Nanobody substitutions on the surface of a fungal effector protein

The surface covered by the nanobody combined a hydrophobic patch of helix and strand, an exposed strand edge, and loops carrying polar residues and prolines. It belonged to an effector protein from Agaricomycetes incertae sedis. Every structure and outcome here came from a predictive model, and none was measured.

Target sequence: MFSLTSSQAKSEMPPKSKSNPQELVKAFVNIAPAATYTFDGDRDSDSAQLCRRERGKPEQCIQVSMQAKKLFETMQNMGYFCQLPFDPSQTHMECTRISK

Starting nanobody: EVQLVESGGGLVQPGGSLRLSCAASGFTLSSLMMSWVRQAPGKGLEWIGRIRFDGSTSYNPSLKSLVTISRDNSKNTLYLQMNSLRAEDTATYYCARPLFEIAGELLIYGTTRFYWGQGTTVTVSS

A model of the two together, with the target as the first chain:
Amino acid sequence: MFSLTSSQAKSEMPPKSKSNPQELVKAFVNIAPAATYTFDGDRDSDSAQLCRRERGKPEQCIQVSMQAKKLFETMQNMGYFCQLPFDPSQTHMECTRISK
Amino acid sequence: EVQLVESGGGLVQPGGSLRLSCAASGFTLSSLMMSWVRQAPGKGLEWIGRIRFDGSTSYNPSLKSLVTISRDNSKNTLYLQMNSLRAEDTATYYCARPLFEIAGELLIYGTTRFYWGQGTTVTVSS
Repeated sequence: MFSLTSSQAKSEMPPKSKSNPQELVKAFVNIAPAATYTFDGDRDSDSAQLCRRERGKPEQCIQVSMQAKKLFETMQNMGYFCQLPFDPSQTHMECTRISK
Repeated sequence: EVQLVESGGGLVQPGGSLRLSCAASGFTLSSLMMSWVRQAPGKGLEWIGRIRFDGSTSYNPSLKSLVTISRDNSKNTLYLQMNSLRAEDTATYYCARPLFEIAGELLIYGTTRFYWGQGTTVTVSS
């Protein structure tokens, strides 16, 4: 059965944000500060996908206009420890709050 | 009203090539990350790849050498180019838009739940 729900289709454009990308990241992680956050470490992209993982919930993401190295720095500045997983075939960063 | 209409499927010989199209209406394709997925008979959904609003792409590593995703913003149409097709590529192919919500200035989207059309069927057979 195909899903044809269109209740979310009022605006087709991403909201024009007055906040810089760092403020968008802050707003996103503040919704669920204890969650695990991931992003791809692709060094050549001008944008990044930051995802929230919570047990028992679907993954949720935002796209931000910043390079992965700046996103790493931004997450660190907010108290997250970001590292590559031990699996060497994985290229995403995993970020968790260190003040636990 | 949001619609996604996939087309371009059909019968193709092994080793052949095919370009699938996805015509979108009711929203602007380039404002969202878009994906291609497929479902082989009797199997679950398999993610093929995505194109981001800046035009960059990512692919399922097992399919990366066979597929290319592109779009034409003036036609609001997404494409999947498939080459060197094999019998295991027989499937119904869907373009997919993530479900999303808006929270203040944030556009928050899922990666596992999608809105998609009825699909277009590709059969690879000699």

Numbering ran sequentially along each chain, not by an antibody scheme. At the start, binder L106 and I108 in CDR3 covered the patch around target F28 and I62, while binder Y109 paired its backbone with target C61. From CDR2, F53 lay against target Q63 and D54 hydrogen-bonded to target S47.

The first step, T28->R in CDR1 with F53->Y in CDR2, underperformed the start in silico by a wide margin. Binder T28 had made no lasting contact, whereas F53 had rested on target Q63. The variant could not be placed reliably, leaving it unclear whether the new charge or the added hydroxyl mattered. The start remained the parent sequence.

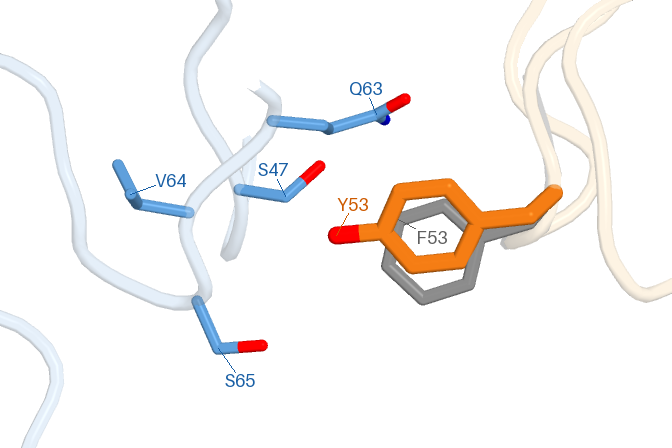
F53->Y overlaid on the parent pose near target S47, Q63, V64 and S65, with the old side chain gray, the new one orange and target residues blue. Each close-up shows one of several predicted models, with close polar atoms joined by dashes; a bond that most other predictions lack is treated as absent in the text.

Y109->W and Y115->S, both in CDR3, also underperformed heavily and gave no dependable pose. Binder Y109 had hydrogen-bonded to target Q49 and packed against Q49, C61 and I62, while binder Y115 only grazed target T5. A bulkier indole may have fitted the tyrosine's place poorly, though the pair did not isolate that effect.

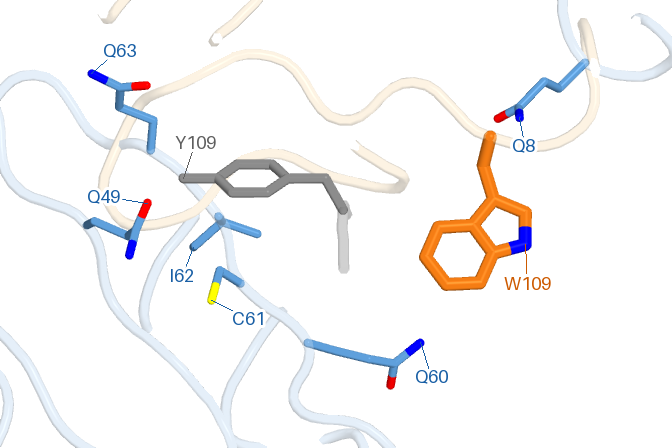
Y109->W overlaid on the parent pose beside target Q49, C61, I62 and Q63.

G110->L, alone in CDR3, outperformed the parent sequence in silico. Glycine had only brushed target E59, but leucine settled against target P58 and Q60. Its side chain probably added useful nonpolar contact with the proline ring and the glutamine's methylene groups. The substitution was carried forward.

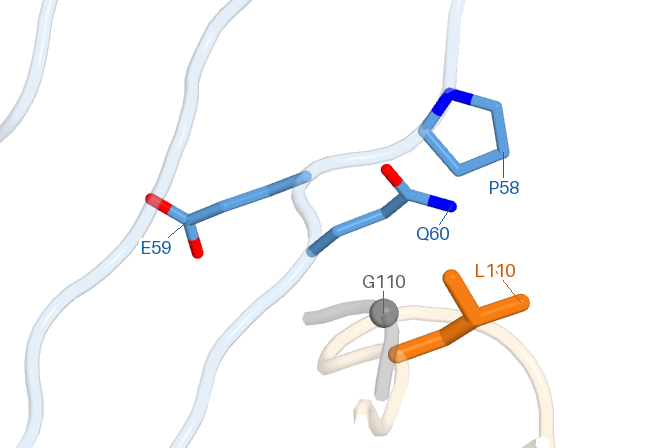
G110->L with target P58, E59 and Q60.

With I102->L and E105->A in CDR3, the design underperformed the new parent sequence. Either side chain at binder position 102 lay on target P15, but alanine could not replace the glutamate's hydrogen bonds to target S17 and S19. The pose shifted, and binder F100 lost its backbone hydrogen bond to target Q8. These losses may have outweighed new contacts from binder D54 and T111.

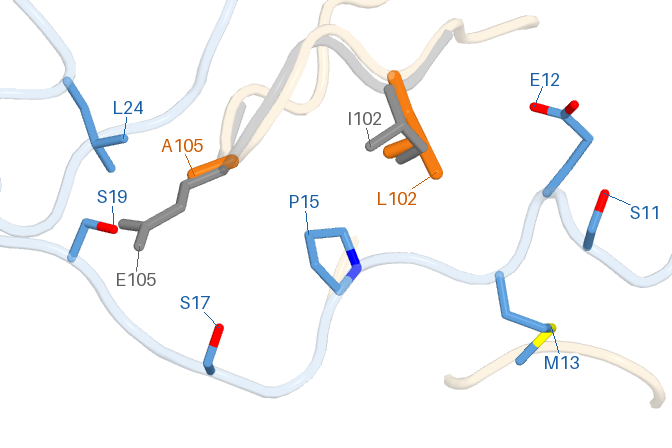
E105->A and I102->L near target P15, S17, S19 and L24.

The next step paired F53->N in CDR2 with Y109->I in CDR3 and fell far below the parent sequence in silico. No trustworthy pose emerged. Two aromatic rings that had covered the target strand from C61 to Q63 were removed together, and the smaller replacements plausibly could not cover it as well.

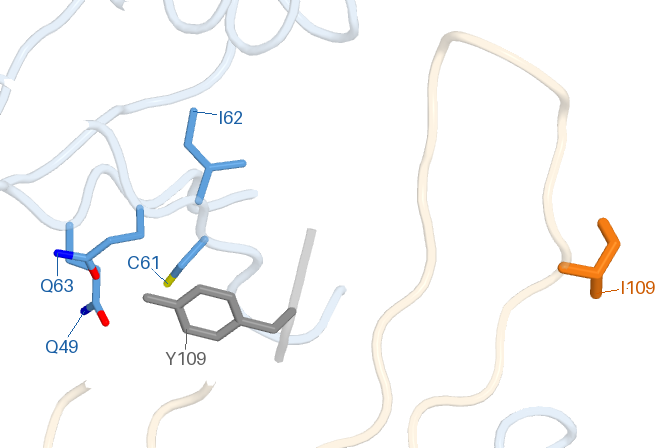
Y109->I overlaid on the parent pose with target Q49, C61, I62 and Q63.

G26->M in CDR1 with F100->S in CDR3 underperformed severely, and the binder's placement became uncertain. Binder G26 had scarcely reached target S11 and E12, whereas binder F100 had packed against target Q8 and E12. Serine offered much less packing surface, although the added bulk of methionine could also have contributed.

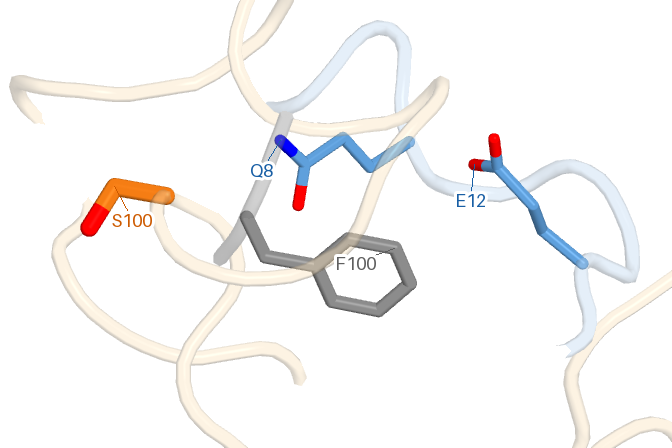
F100->S overlaid on the parent pose near target Q8 and E12.

A large drop in silico also followed F100->K and Y109->S in CDR3, again without a reliable pose. A flexible cation replaced the ring beside target Q8 and E12, and a short polar side chain replaced the ring beside target Q49, C61 and I62. Lost aromatic packing was a reasonable explanation, but it could not be assigned to either position.

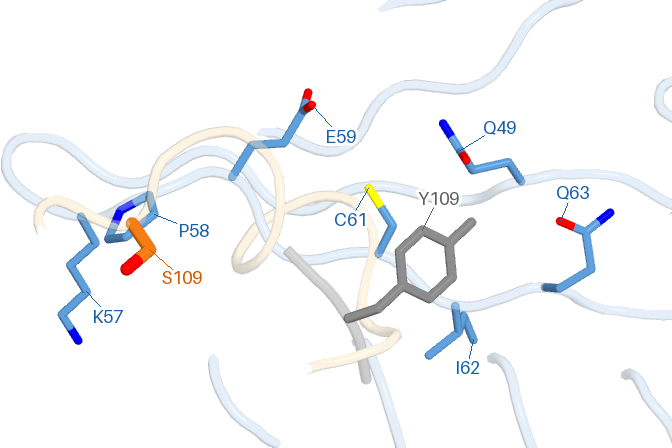
Y109->S overlaid on the parent pose near target Q49, E59, C61 and I62.

I102->L returned, now with L106->W in the same loop, and the pair underperformed greatly. Binder I102 had lain on target P15, and binder L106 among target L24, A27, F28 and I62. No convincing pose was obtained. Because leucine at 102 had earlier preserved its contact, suspicion fell on tryptophan being too large for the hydrophobic patch, though both variants with L102 fared poorly.

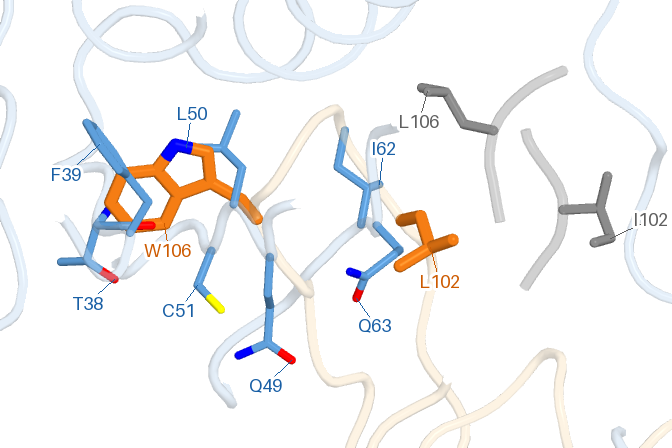
L106->W and I102->L overlaid on the parent pose, with target T38, F39, Q49 and I62 among the residues drawn.

G26->V in CDR1 with R52->D in CDR2 outperformed the parent sequence in silico. Binder R52 had held a positive charge near target R43, and aspartate turned that encounter into a salt bridge. Valine only skimmed target E12, M13 and P14, and binder E105 lost its hydrogen bond to target S17. Charge reversal was a plausible source of the gain, but it was not tested alone. Both substitutions were kept.

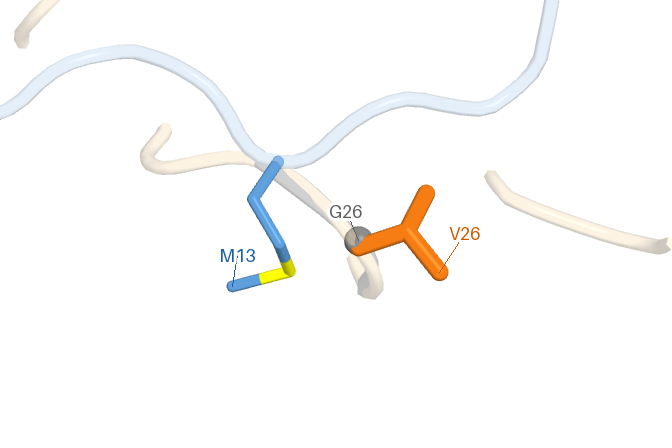
G26->V near target M13, with the previous binder overlaid on the new pose.

The reversal V26->G, made with M33->P in CDR1, outperformed that parent sequence in turn. Binder position 26 stayed marginal, with glycine just reaching target S11. Methionine had made glancing contact with target Q49, whereas proline packed against target Q63. Binder R50 gained a hydrogen bond to target Q49, and binder D52 gained packing and a hydrogen bond with target Q63. The compact ring may have let CDR2 settle closer, although the reversal could have helped. Both changes were carried forward.

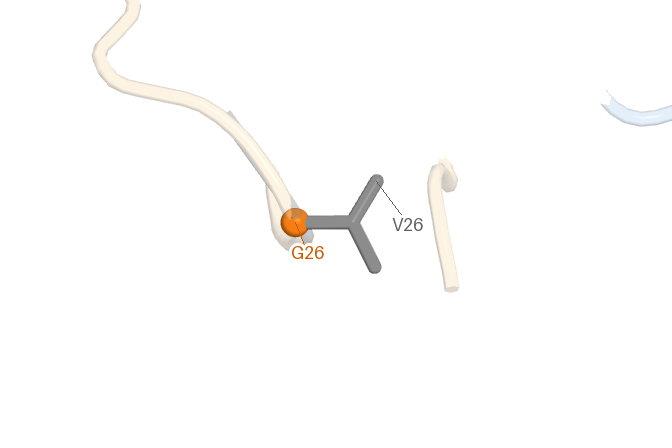
V26->G, with the previous binder overlaid on the new pose and no target residue close enough to draw.

L107->D in CDR3 underperformed sharply in silico. Leucine had rested on target P14, and with aspartate the binder had no well-defined position. A carboxylate is costly to remove from water and a proline ring offers it no compensating partner, which probably explained the loss.

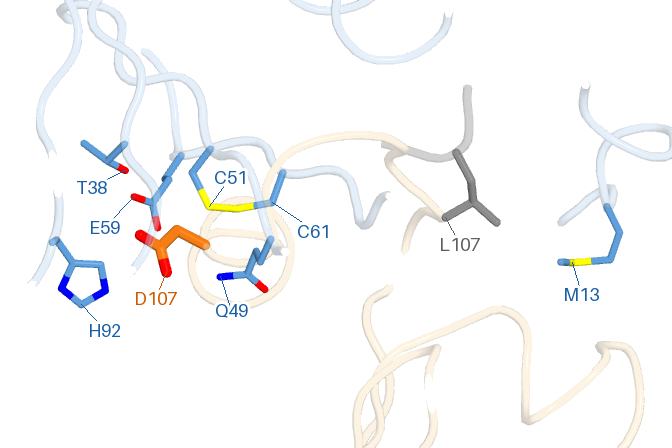
L107->D overlaid on the parent pose, with target M13, T38, Q49, C51, E59, C61 and H92.

D52->Q in CDR2 with I102->V in CDR3 performed about level with the parent sequence and was not adopted. Glutamine gave up the salt bridge to target R43 and the hydrogen bond to Q63, while valine lay on target P15 instead of E12 and P14. Binder R50 and F53 also lost contacts. The contacts did not explain why these losses cost so little.

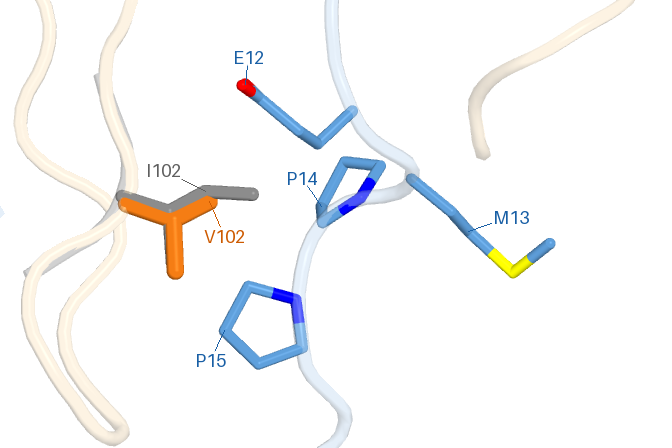
I102->V beside target E12, M13, P14 and P15.

The CDR3 substitution E101->R underperformed in silico. Arginine kept the hydrogen bond to target Q60 but brought a positive charge close to the target's R52. Binder D52 lost its bonds to target R43 and Q63, and binder R50 its bond to target Q49, despite some new packing elsewhere. Repulsion may have unsettled this polar network.

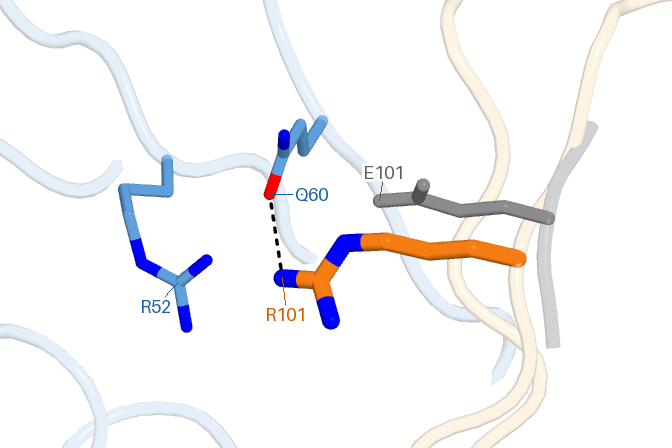
E101->R with target R52 and Q60.

G104->S, also in CDR3, underperformed by a large margin and left the pose unresolved. The glycine had no consistent target contact, so lost contacts offered no explanation. Glycine allows backbone angles that other residues disfavor, and the loop may have needed that freedom.

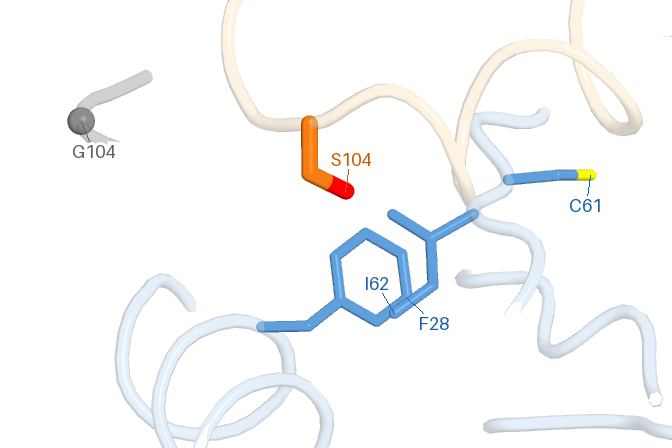
G104->S overlaid on the parent pose, with target F28, C61 and I62.

D54->Y in CDR2 with F100->H in CDR3 fell far short of the parent sequence in silico. Aspartate had formed a salt bridge with target R43 and hydrogen bonds with S45 and S47. Tyrosine instead lay against target S47, Q63, V64 and S65 in a shifted pose, and binder D52 lost its salt bridge too. Binder position 100 only grazed target E12 before and after, so the lost polar bonds seemed the likelier cause.

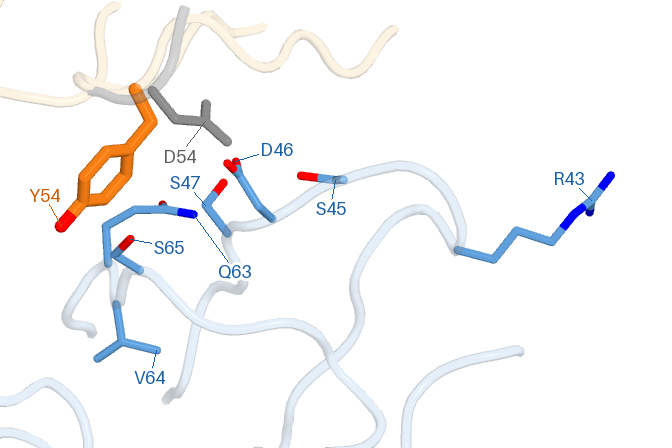
D54->Y among target R43, S45, S47, Q63, V64 and S65.

F53->T in CDR2 roughly matched the parent sequence in silico and was not kept. Phenylalanine had spanned target S47, Q63 and V64, while threonine packed against and hydrogen-bonded to Q63 alone. Binder R50 and D52 lost hydrogen bonds, and binder V2 gained contact with target A9. An aromatic ring at 53 appeared dispensable in this background.

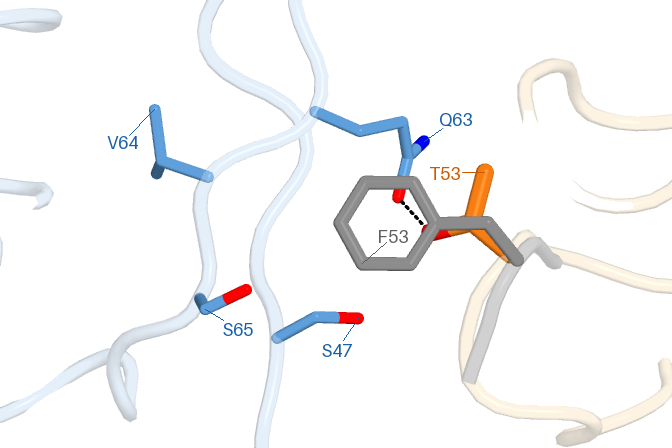
F53->T with target S47, Q63, V64 and S65.

The best design overall carried M33->P, R52->D and G110->L. It far outperformed the start in silico, and its interface was predicted with moderate confidence.

Final nanobody: EVQLVESGGGLVQPGGSLRLSCAASGFTLSSLPMSWVRQAPGKGLEWIGRIDFDGSTSYNPSLKSLVTISRDNSKNTLYLQMNSLRAEDTATYYCARPLFEIAGELLIYLTTRFYWGQGTTVTVSS

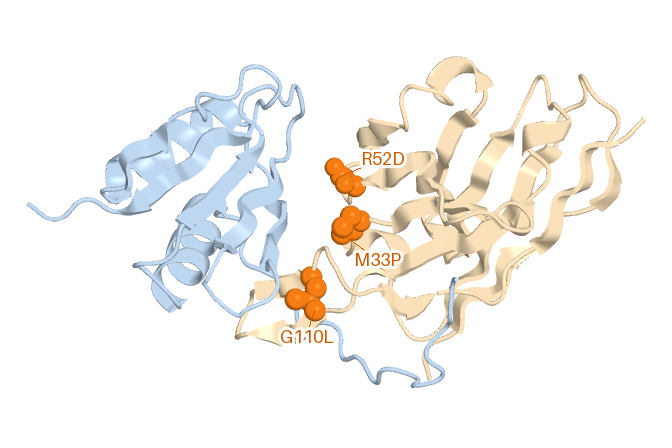
The final complex, with the target pale blue, the binder pale orange and the side chains that differ from the start as orange spheres.

The predictions favored a hydrophobic CDR3 stretch: binder L106 and I108 on the patch around target F28, L107 on target P14, Y109 along target C61 and Q49, and L110 against target P58 and Q60. They also favored an acidic CDR2, with binder D52 and D54 facing target R43, and a compact P33 nearby against target Q63. Threonine at binder 53 was tolerated, as was glutamine at 52 together with valine at 102. They disfavored positive charge at binder 101 and probably at 52, aspartate at 107, and serine in place of G104. On the less direct evidence of paired substitutions, they also argued against enlarging binder L106 or replacing D54, F100, E105 or Y109.